Biochemist: The target is an acetyltransferase from Cyanobacteriota, possibly just one domain of it, and the binder is an antibody Fv.

Target sequence: MLDQQKRLCSPEEIEQAITELERYRERIVNDLFQSARRVDVPHKTAMANIGKNPEIMRIDAKIEALQAKQSQLR

Starting VH and VL: VH: EVQLVQSGAEVKKPGSSVKVSCKASGGFFELADISWVRQAPGQGLEWMGVIDLVEAKINYAQKFQGRVTITADESTSTAYMELSSLRSEDTAVYYCAREEYRLYESDPDYWGQGTLVTVSS VL: NFMLTQPHSVSESPGKTVTISCTRSSGSITDIFVQWYQQRPGSAPTTVIYENSKRPSGVPDRFSGSIDSSSNSASLTISGLKTEDEADYYCQSLDRKNDLLVFGGGTKLTVL

Predicted starting complex, target first:
């Protein structure tokens, strides 16, 4: 049985987490934009709405917090 | 694979407190959000609060503000929920639920098995 | 903040299709992601839909989710109903303004 208590995130694991969140963010943005195009939302409005999307905001806050953790470990 | 294992059922007297534990395995605990949700017999799901370990933030539902305390111990990968000044209406199954960042692309939340807390005199 | 409102119960016959609604009280349904959970008696909830319309691995494609801006609602649609689909169903989202998870009141699905 692996002991999960001994494993804390390394700087490399934090970097991988940021990369995964950035990839996920890109997928969400693309999905939201394609949904807006299907109902003829103007491009400018669609981009503004994406920037205010609660999940995008949540992802961005997590990326910022992880970047801060990464800086502390250096 | 992420698993959440909760502490066992408890019987409590009115006015006392209960502390339920939720031990996570799999993934990286310090990268998770842990929510607490309860369900009274025959009732719906009621969110109590969340601890966000990445952002180091805790948010409580207004109904429980002042009575609930959510904490975590990263060294043991365990989250805790303590509910004080217990009343009979606090009788419920208490769940922890976790979102893992690495699972955003394919798998959503994981739920613990639930902990029955019975408040009776 | 906002509420999510579900019907208390719905029923339908095996083989048929049922739709469970989840109406957002204030603000637009298009501004949030809606999750759907299935809870069978005596069990913890399990996710059947996330991000409005996506299915976790292992969830049959007869479960589908959608949103509708005109009615400001999300819907869980279950086609080809089976008796094992009889459960309570909850919609859920995030109120980012208040940093709260919001659950609908739950819908009891009866398969007659």
């Amino acid at each position: 049985m692996l002991d999960q208590q001994k494993r804390l995130c390394s700087p490399e694991e934090i970097e991988q987490a940021i990369t995964e969140l950035e990839r996920y963010r890109e997928r969400i943005v693309n999905d939201l934009f394609q949904s807006a195009r299907r109902v003829d939302v103007p491009h400018k409005t669609a981009m503004a709405n994406i920037g205010k999307n609660p999940e995008i905001m949540r992802i961005d806050a997590k990326i910022e917090a992880l970047q801060a953790k990464q800086s502390q470990l250096r | 694979e992420v698993q959440l294992v909760q502490s066992g059922a408890e019987v409590k007297k009115p006015g006392s407190s209960v502390k339920v534990s939720c031990k996570a395995s799999g993934g990286f605990f310090e990268l998770a959000d842990i929510s607490w949700v309860r369900q009274a017999p025959g009732q719906g799901l009621e969110w109590m609060g969340v601890i966000d370990l990445v952002e180091a933030k805790i948010n409580y539902a207004q109904k429980f503000q002042g009575r609930v305390t959510i904490t975590a111990d990263e060294s043991t990968s365990t989250a805790y929920m303590e509910l004080s000044s217990l009343r009979s209406e606090d009788t419920a199954v208490y769940y922890c639920a976790r979102e893992e960042y690495r699972l955003y692309e394919s798998d959503p939340d994981y739920w613990g098995q639930g902990t029955l807390v019975t408040v009776s005199s | 903040n906002f509420m999510l409102t579900q019907p208390h119960s719905v029923s339908e016959s095996p083989g048929k299709t049922v739709t469970i609604s989840c109406t957002r009280s204030s603000g637009s349904i298009t501004d949030i992601f809606v999750q759907w959970y299935q809870q069978r008696p005596g069990s913890a909830p399990t996710t059947v839909i996330y991000e409005n319309s996506k299915r976790p691995s292992g969830v049959p494609d007869r479960f589908s989710g959608s949103i509708d801006s005109s009615s400001n609602s999300a819907s869980l649609t279950i086609s080809g109903l089976k008796t094992e689909d009889e459960a309570d169903y909850y919609c859920q989202s995030l109120d980012r303004k208040n940093d709260l998870l919001v659950f609908g009141g739950g819908t009891k699905l009866t398969v007659l």

What is the site like?

Structural biologist: It is mostly helical, with hydrophobic patches among charged side chains. Numbering runs sequentially along each chain, without an antibody scheme. All structures and binding effects here are computed predictions, not experimental measurements.

Biochemist: With the starting design as the reference, our running best, what does VH V54D do?

Structural biologist: V54, in CDR-H2, rests against target K62 and L66. Predicted affinity falls. The candidate cannot be placed reliably, but a charge probably suits this nonpolar contact poorly.

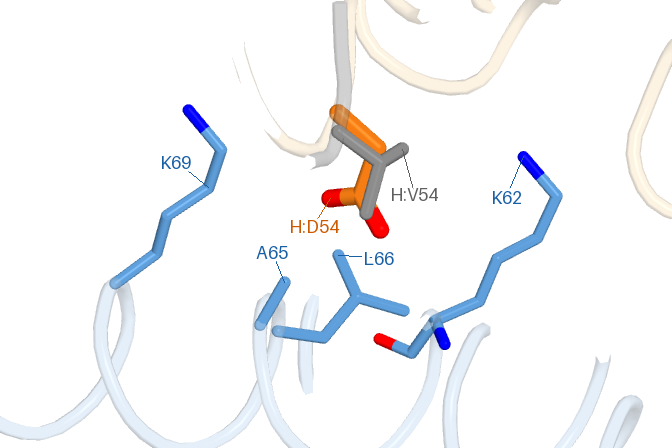
VH V54D is overlaid on the earlier pose near target K62, A65 and L66, with the old side chain gray, the new one orange and target residues blue. These views use one predicted model apiece and draw its polar contacts as dashes; a bond that most other predictions lack is treated as absent in the text.

Biochemist: What about VH E105G?

Structural biologist: E105, in CDR-H3, only grazes target R27. The candidate ranks about the same, so the reference stays. Its pose is uncertain, but the glutamate seems to contribute little.

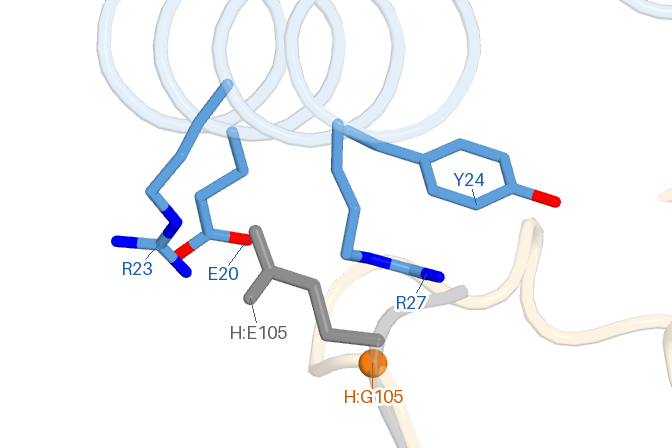
VH E105G is shown with target E20, R23, Y24 and R27.

Biochemist: And VL K54Y?

Structural biologist: This CDR-L2 lysine forms a salt bridge with target D31 but lies near the positive target R27. Predicted affinity holds level, and lysine stays. No dependable pose emerges; losing an attraction and a repulsion together may cancel out.

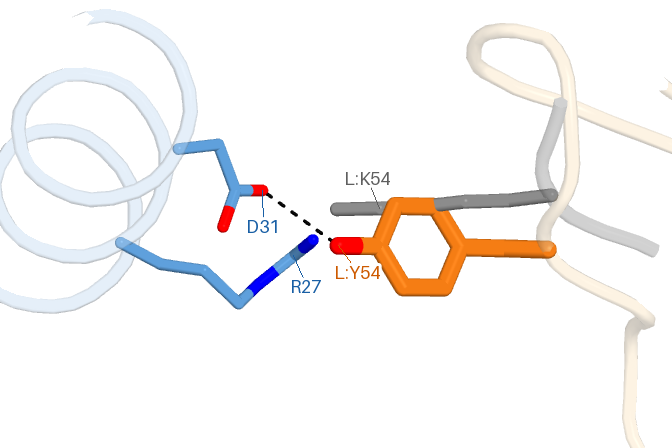
VL K54Y is shown with target R27 and D31.

Biochemist: How does VH R102N fare?

Structural biologist: R102, in CDR-H3, just brushes target Q16. The candidate is comparable by the score and is not adopted. The asparagine's placement is unclear, though so marginal a contact is probably dispensable.

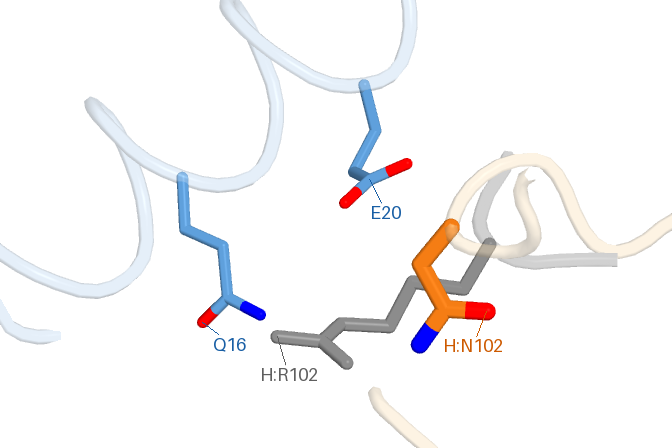
VH R102N appears beside target Q16 and E20.

Biochemist: What happens with VH E99Y?

Structural biologist: E99, also in CDR-H3, makes a salt bridge with target R58. Predicted affinity hardly moves, so the reference stands. Tyrosine finds no lasting target contact, which suggests the glutamate brings little net benefit.

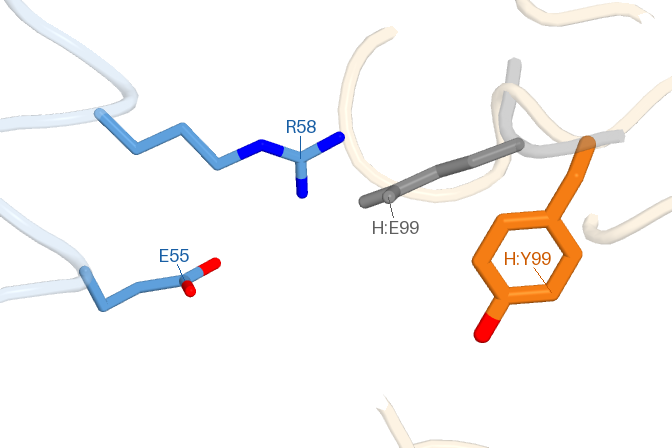
VH E99Y appears with target E55 and R58.

Biochemist: And VH E99Q?

Structural biologist: This swaps the acid that pairs with target R58 for a neutral amide. It ranks about level and is set aside. Glutamine has no stable partner either, while VL R96 trades target P54 for packing and a salt bridge with target E55. Again, the negative charge looks expendable.

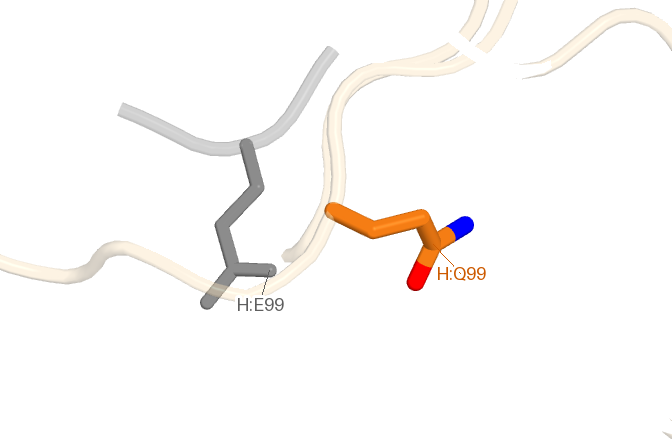
VH E99Q is shown with the old binder overlaid on the new pose and no target residue near enough to draw.

Biochemist: What does VH F28W do?

Structural biologist: F28, in CDR-H1, lies against target R7 and E13. Predicted affinity rises sharply, and this becomes the reference. The pose shifts, with tryptophan contacting target K6, R7, L8, Q16, A17 and E20 and hydrogen bonding to E20. The VH G26 and G27 backbones gain hydrogen bonds to target Q5, and VH E30 leaves target C9 for a salt bridge with target R7. The larger ring probably spans the target's N-terminal loop and neighbouring helix better.

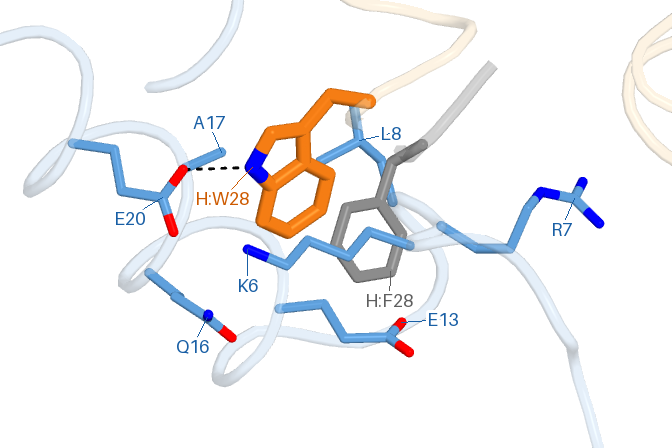
VH F28W is shown among target K6, R7, L8, E13, Q16, A17 and E20, with the old binder overlaid on the new pose.

Biochemist: What about nearby VH E30V?

Structural biologist: Besides pairing with target R7, E30 touches target L8 and hydrogen bonds to its backbone. The modelled interface deteriorates, so glutamate stays. Valine meets target C9 and VH L31 gains target A17, but the VH G26 and G27 bonds to target Q5 disappear, as does the VH W28 contact with target K6. Glutamate's polar interactions likely hold this loop in place.

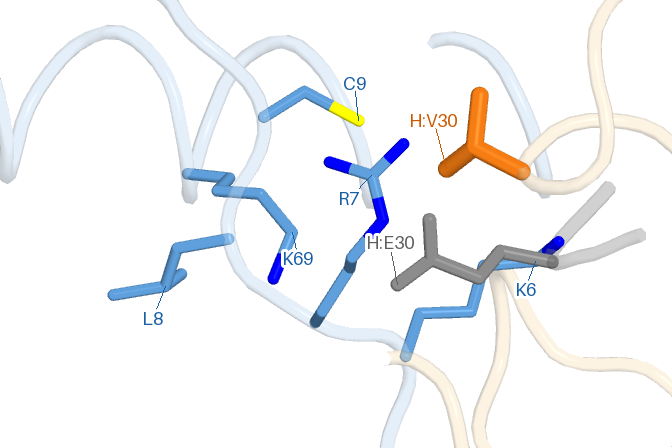
VH E30V is shown with target K6, R7, L8 and C9.

Biochemist: And VH V54L?

Structural biologist: Valine still sits against target K62 and L66. The candidate is expected to be a weaker binder and is dropped. Leucine keeps both contacts and adds target A65, but VH E30 loses its bridge to target R7, and VH E55 loses target A61. Extra bulk may displace its neighbours; given the aspartate result, the position seems to prefer something small and nonpolar.

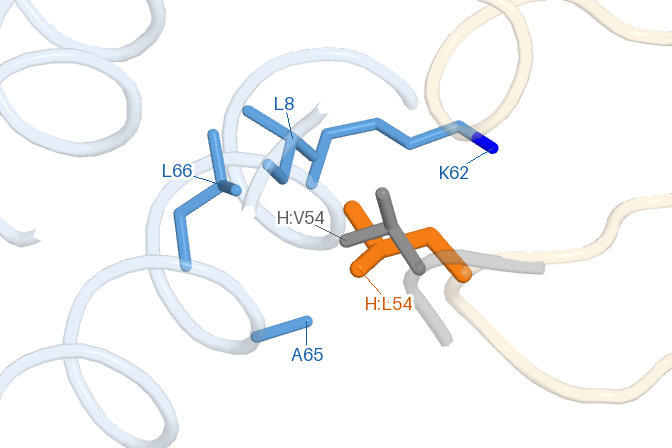
VH V54L appears with target L8, K62, A65 and L66.

Biochemist: How does VL D31L compare?

Structural biologist: This CDR-L1 aspartate only skims target K52 and P54. The candidate ranks better and becomes the reference. Leucine settles against target N49 and VL L94 gains target P54, although VH Y101 and VL R96 lose their packing with target R58. A nonpolar side chain may fit this edge better than an acid without a firm partner.

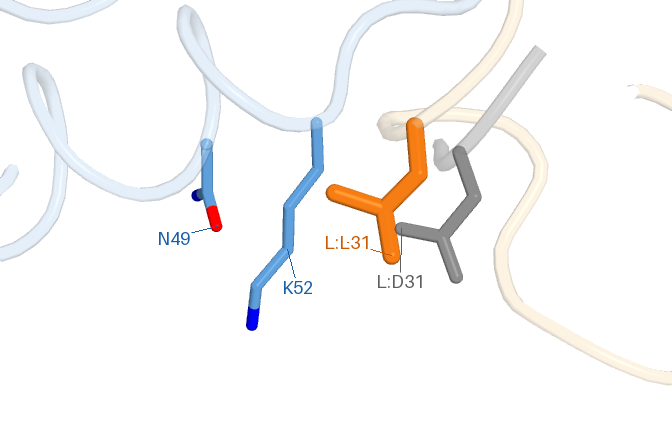
VL D31L is shown with target N49 and K52.

Biochemist: What about VL D99N?

Structural biologist: D99, in CDR-L3, has no persistent target contact. Predicted affinity is essentially unchanged, and aspartate stays. Asparagine finds no partner either, though VL R96 regains target R58. The charge seems to matter little in this background.

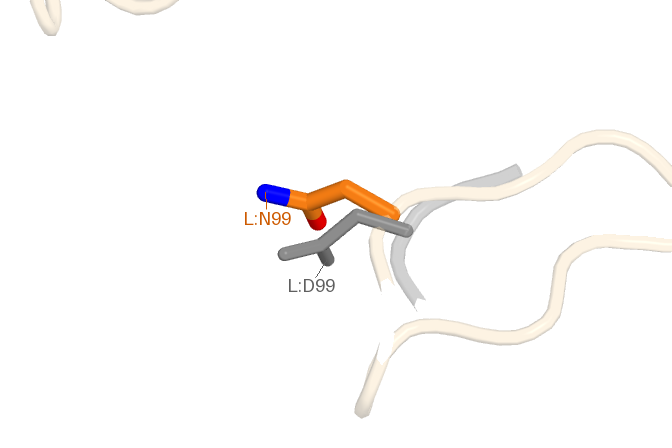
VL D99N is shown with no target residue close enough to draw.

Biochemist: And VL L94I?

Structural biologist: L94, in the same loop, leans on target P54. The candidate is inferior by the score, so leucine remains. Isoleucine makes no stable contact and VL F33 loses target N53, despite a hydrogen bond gained between VL E51 and target Y24. Branching nearer the backbone probably spoils the fit against the proline.

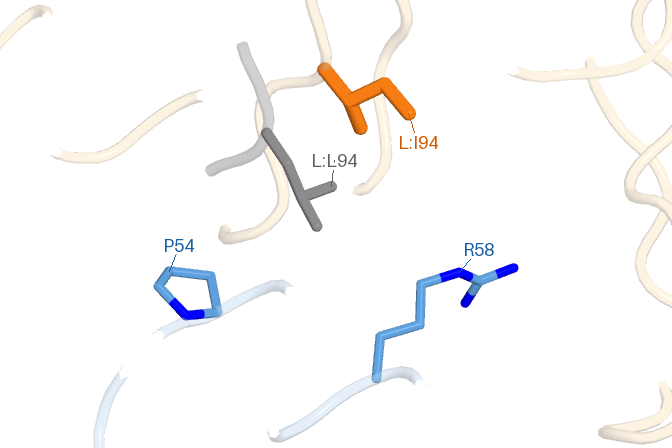
VL L94I appears with target P54 and R58.

Biochemist: What does VH E99R do?

Structural biologist: In this reference, E99 pairs with target R58 but also sits near the negative target E55. The modelled interface improves, and the substitution is carried forward. Arginine forms a salt bridge with target E55, while VH D52 and VL D99 both pair with target R58. VH L103 gains target R27, though VH W28 loses target R7 and its hydrogen bond to target E20. Since tyrosine and glutamine change little, the benefit likely comes from adding a positive charge rather than just removing the acid.

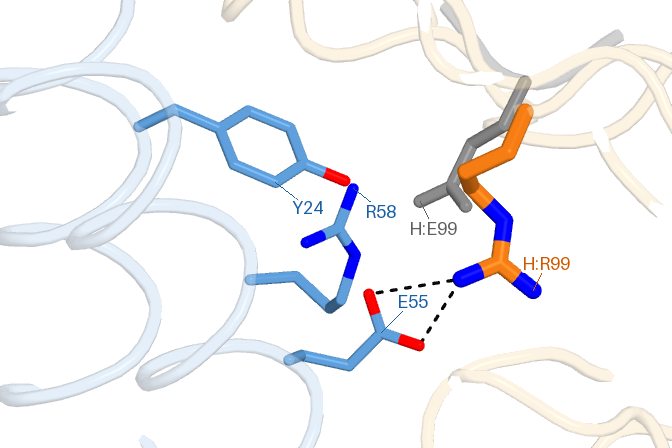
VH E99R is shown with target Y24, E55 and R58.

Biochemist: What happens with the reversion VH W28F?

Structural biologist: Tryptophan now touches target K6, L8, Q16, A17 and E20. Predicted affinity falls, so it stays. Phenylalanine keeps all but E20. Contacts with target Q5 are gained, but the VH D52 and VL D99 bridges to target R58 vanish. With the E20 hydrogen bond already absent, tryptophan's advantage probably lies in its size.

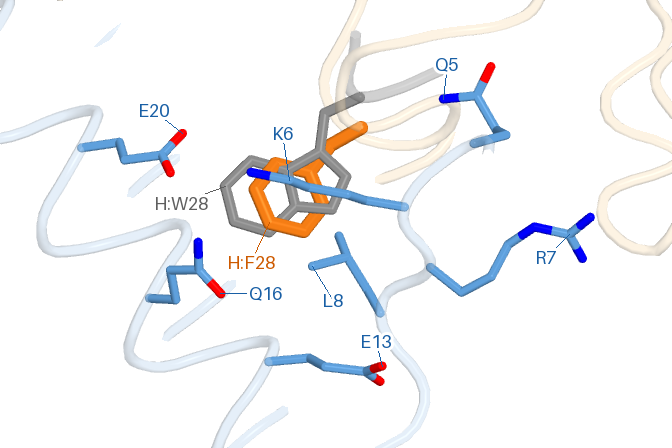
VH W28F appears with target Q5, K6, L8, Q16 and E20.

Biochemist: And VL F33H?

Structural biologist: F33, in CDR-L1, nestles against target I28, L32, N53 and E55. The candidate is expected to be a much weaker binder and is not kept. Histidine retains target I28 and L32 and hydrogen bonds to target E55, but VH R99 loses its bridge to that glutamate. The VH D52 bridge to target R58 and VH L103 contact with target R27 also go. The polar ring probably covers the hydrophobic patch poorly and may compete with VH R99.

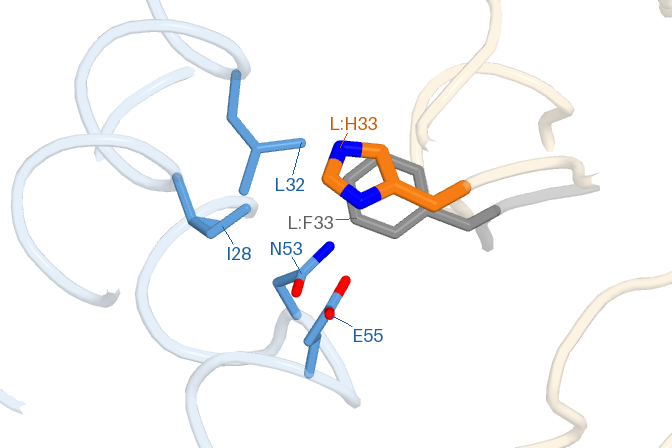
VL F33H is shown with target I28, L32, N53 and E55.

Biochemist: Which design ranks best overall?

Structural biologist: The one carrying VH F28W, VH E99R and VL D31L. It ranks far better than the start, and its interface is predicted with moderate confidence.

Its sequences are: VH: EVQLVQSGAEVKKPGSSVKVSCKASGGWFELADISWVRQAPGQGLEWMGVIDLVEAKINYAQKFQGRVTITADESTSTAYMELSSLRSEDTAVYYCARREYRLYESDPDYWGQGTLVTVSS VL: NFMLTQPHSVSESPGKTVTISCTRSSGSITLIFVQWYQQRPGSAPTTVIYENSKRPSGVPDRFSGSIDSSSNSASLTISGLKTEDEADYYCQSLDRKNDLLVFGGGTKLTVL

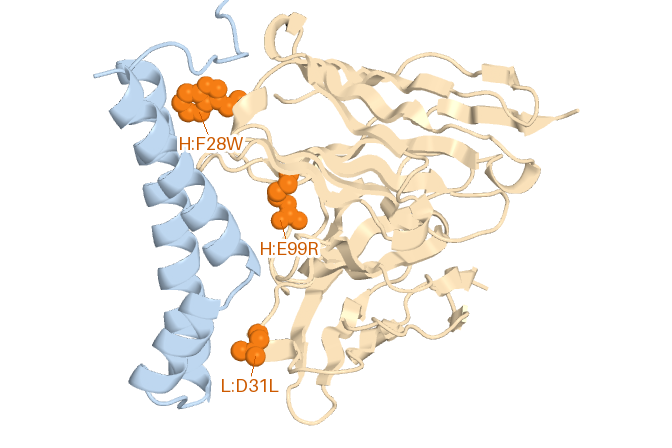
The whole final complex shows the target in pale blue and the binder in pale orange, with side chains that differ from the start as orange spheres.

Biochemist: So what does this target want from a binder?

Structural biologist: The predictions favor tryptophan at VH 28, between the target's loop and helix, and phenylalanine at VL 33, against target I28 and L32. They favor leucines at VL 31 and 94 and a compact valine at VH 54. Charges should be complementary: VH E30 for target R7, VH R99 for target E55 and, judging from contacts alone, VH D33 and D52 for target R58 and K62. They argue against a smaller ring at VH 28, valine at VH 30, an acid or extra bulk at VH 54, beta branching at VL 94 and, especially, a polar ring at VL 33.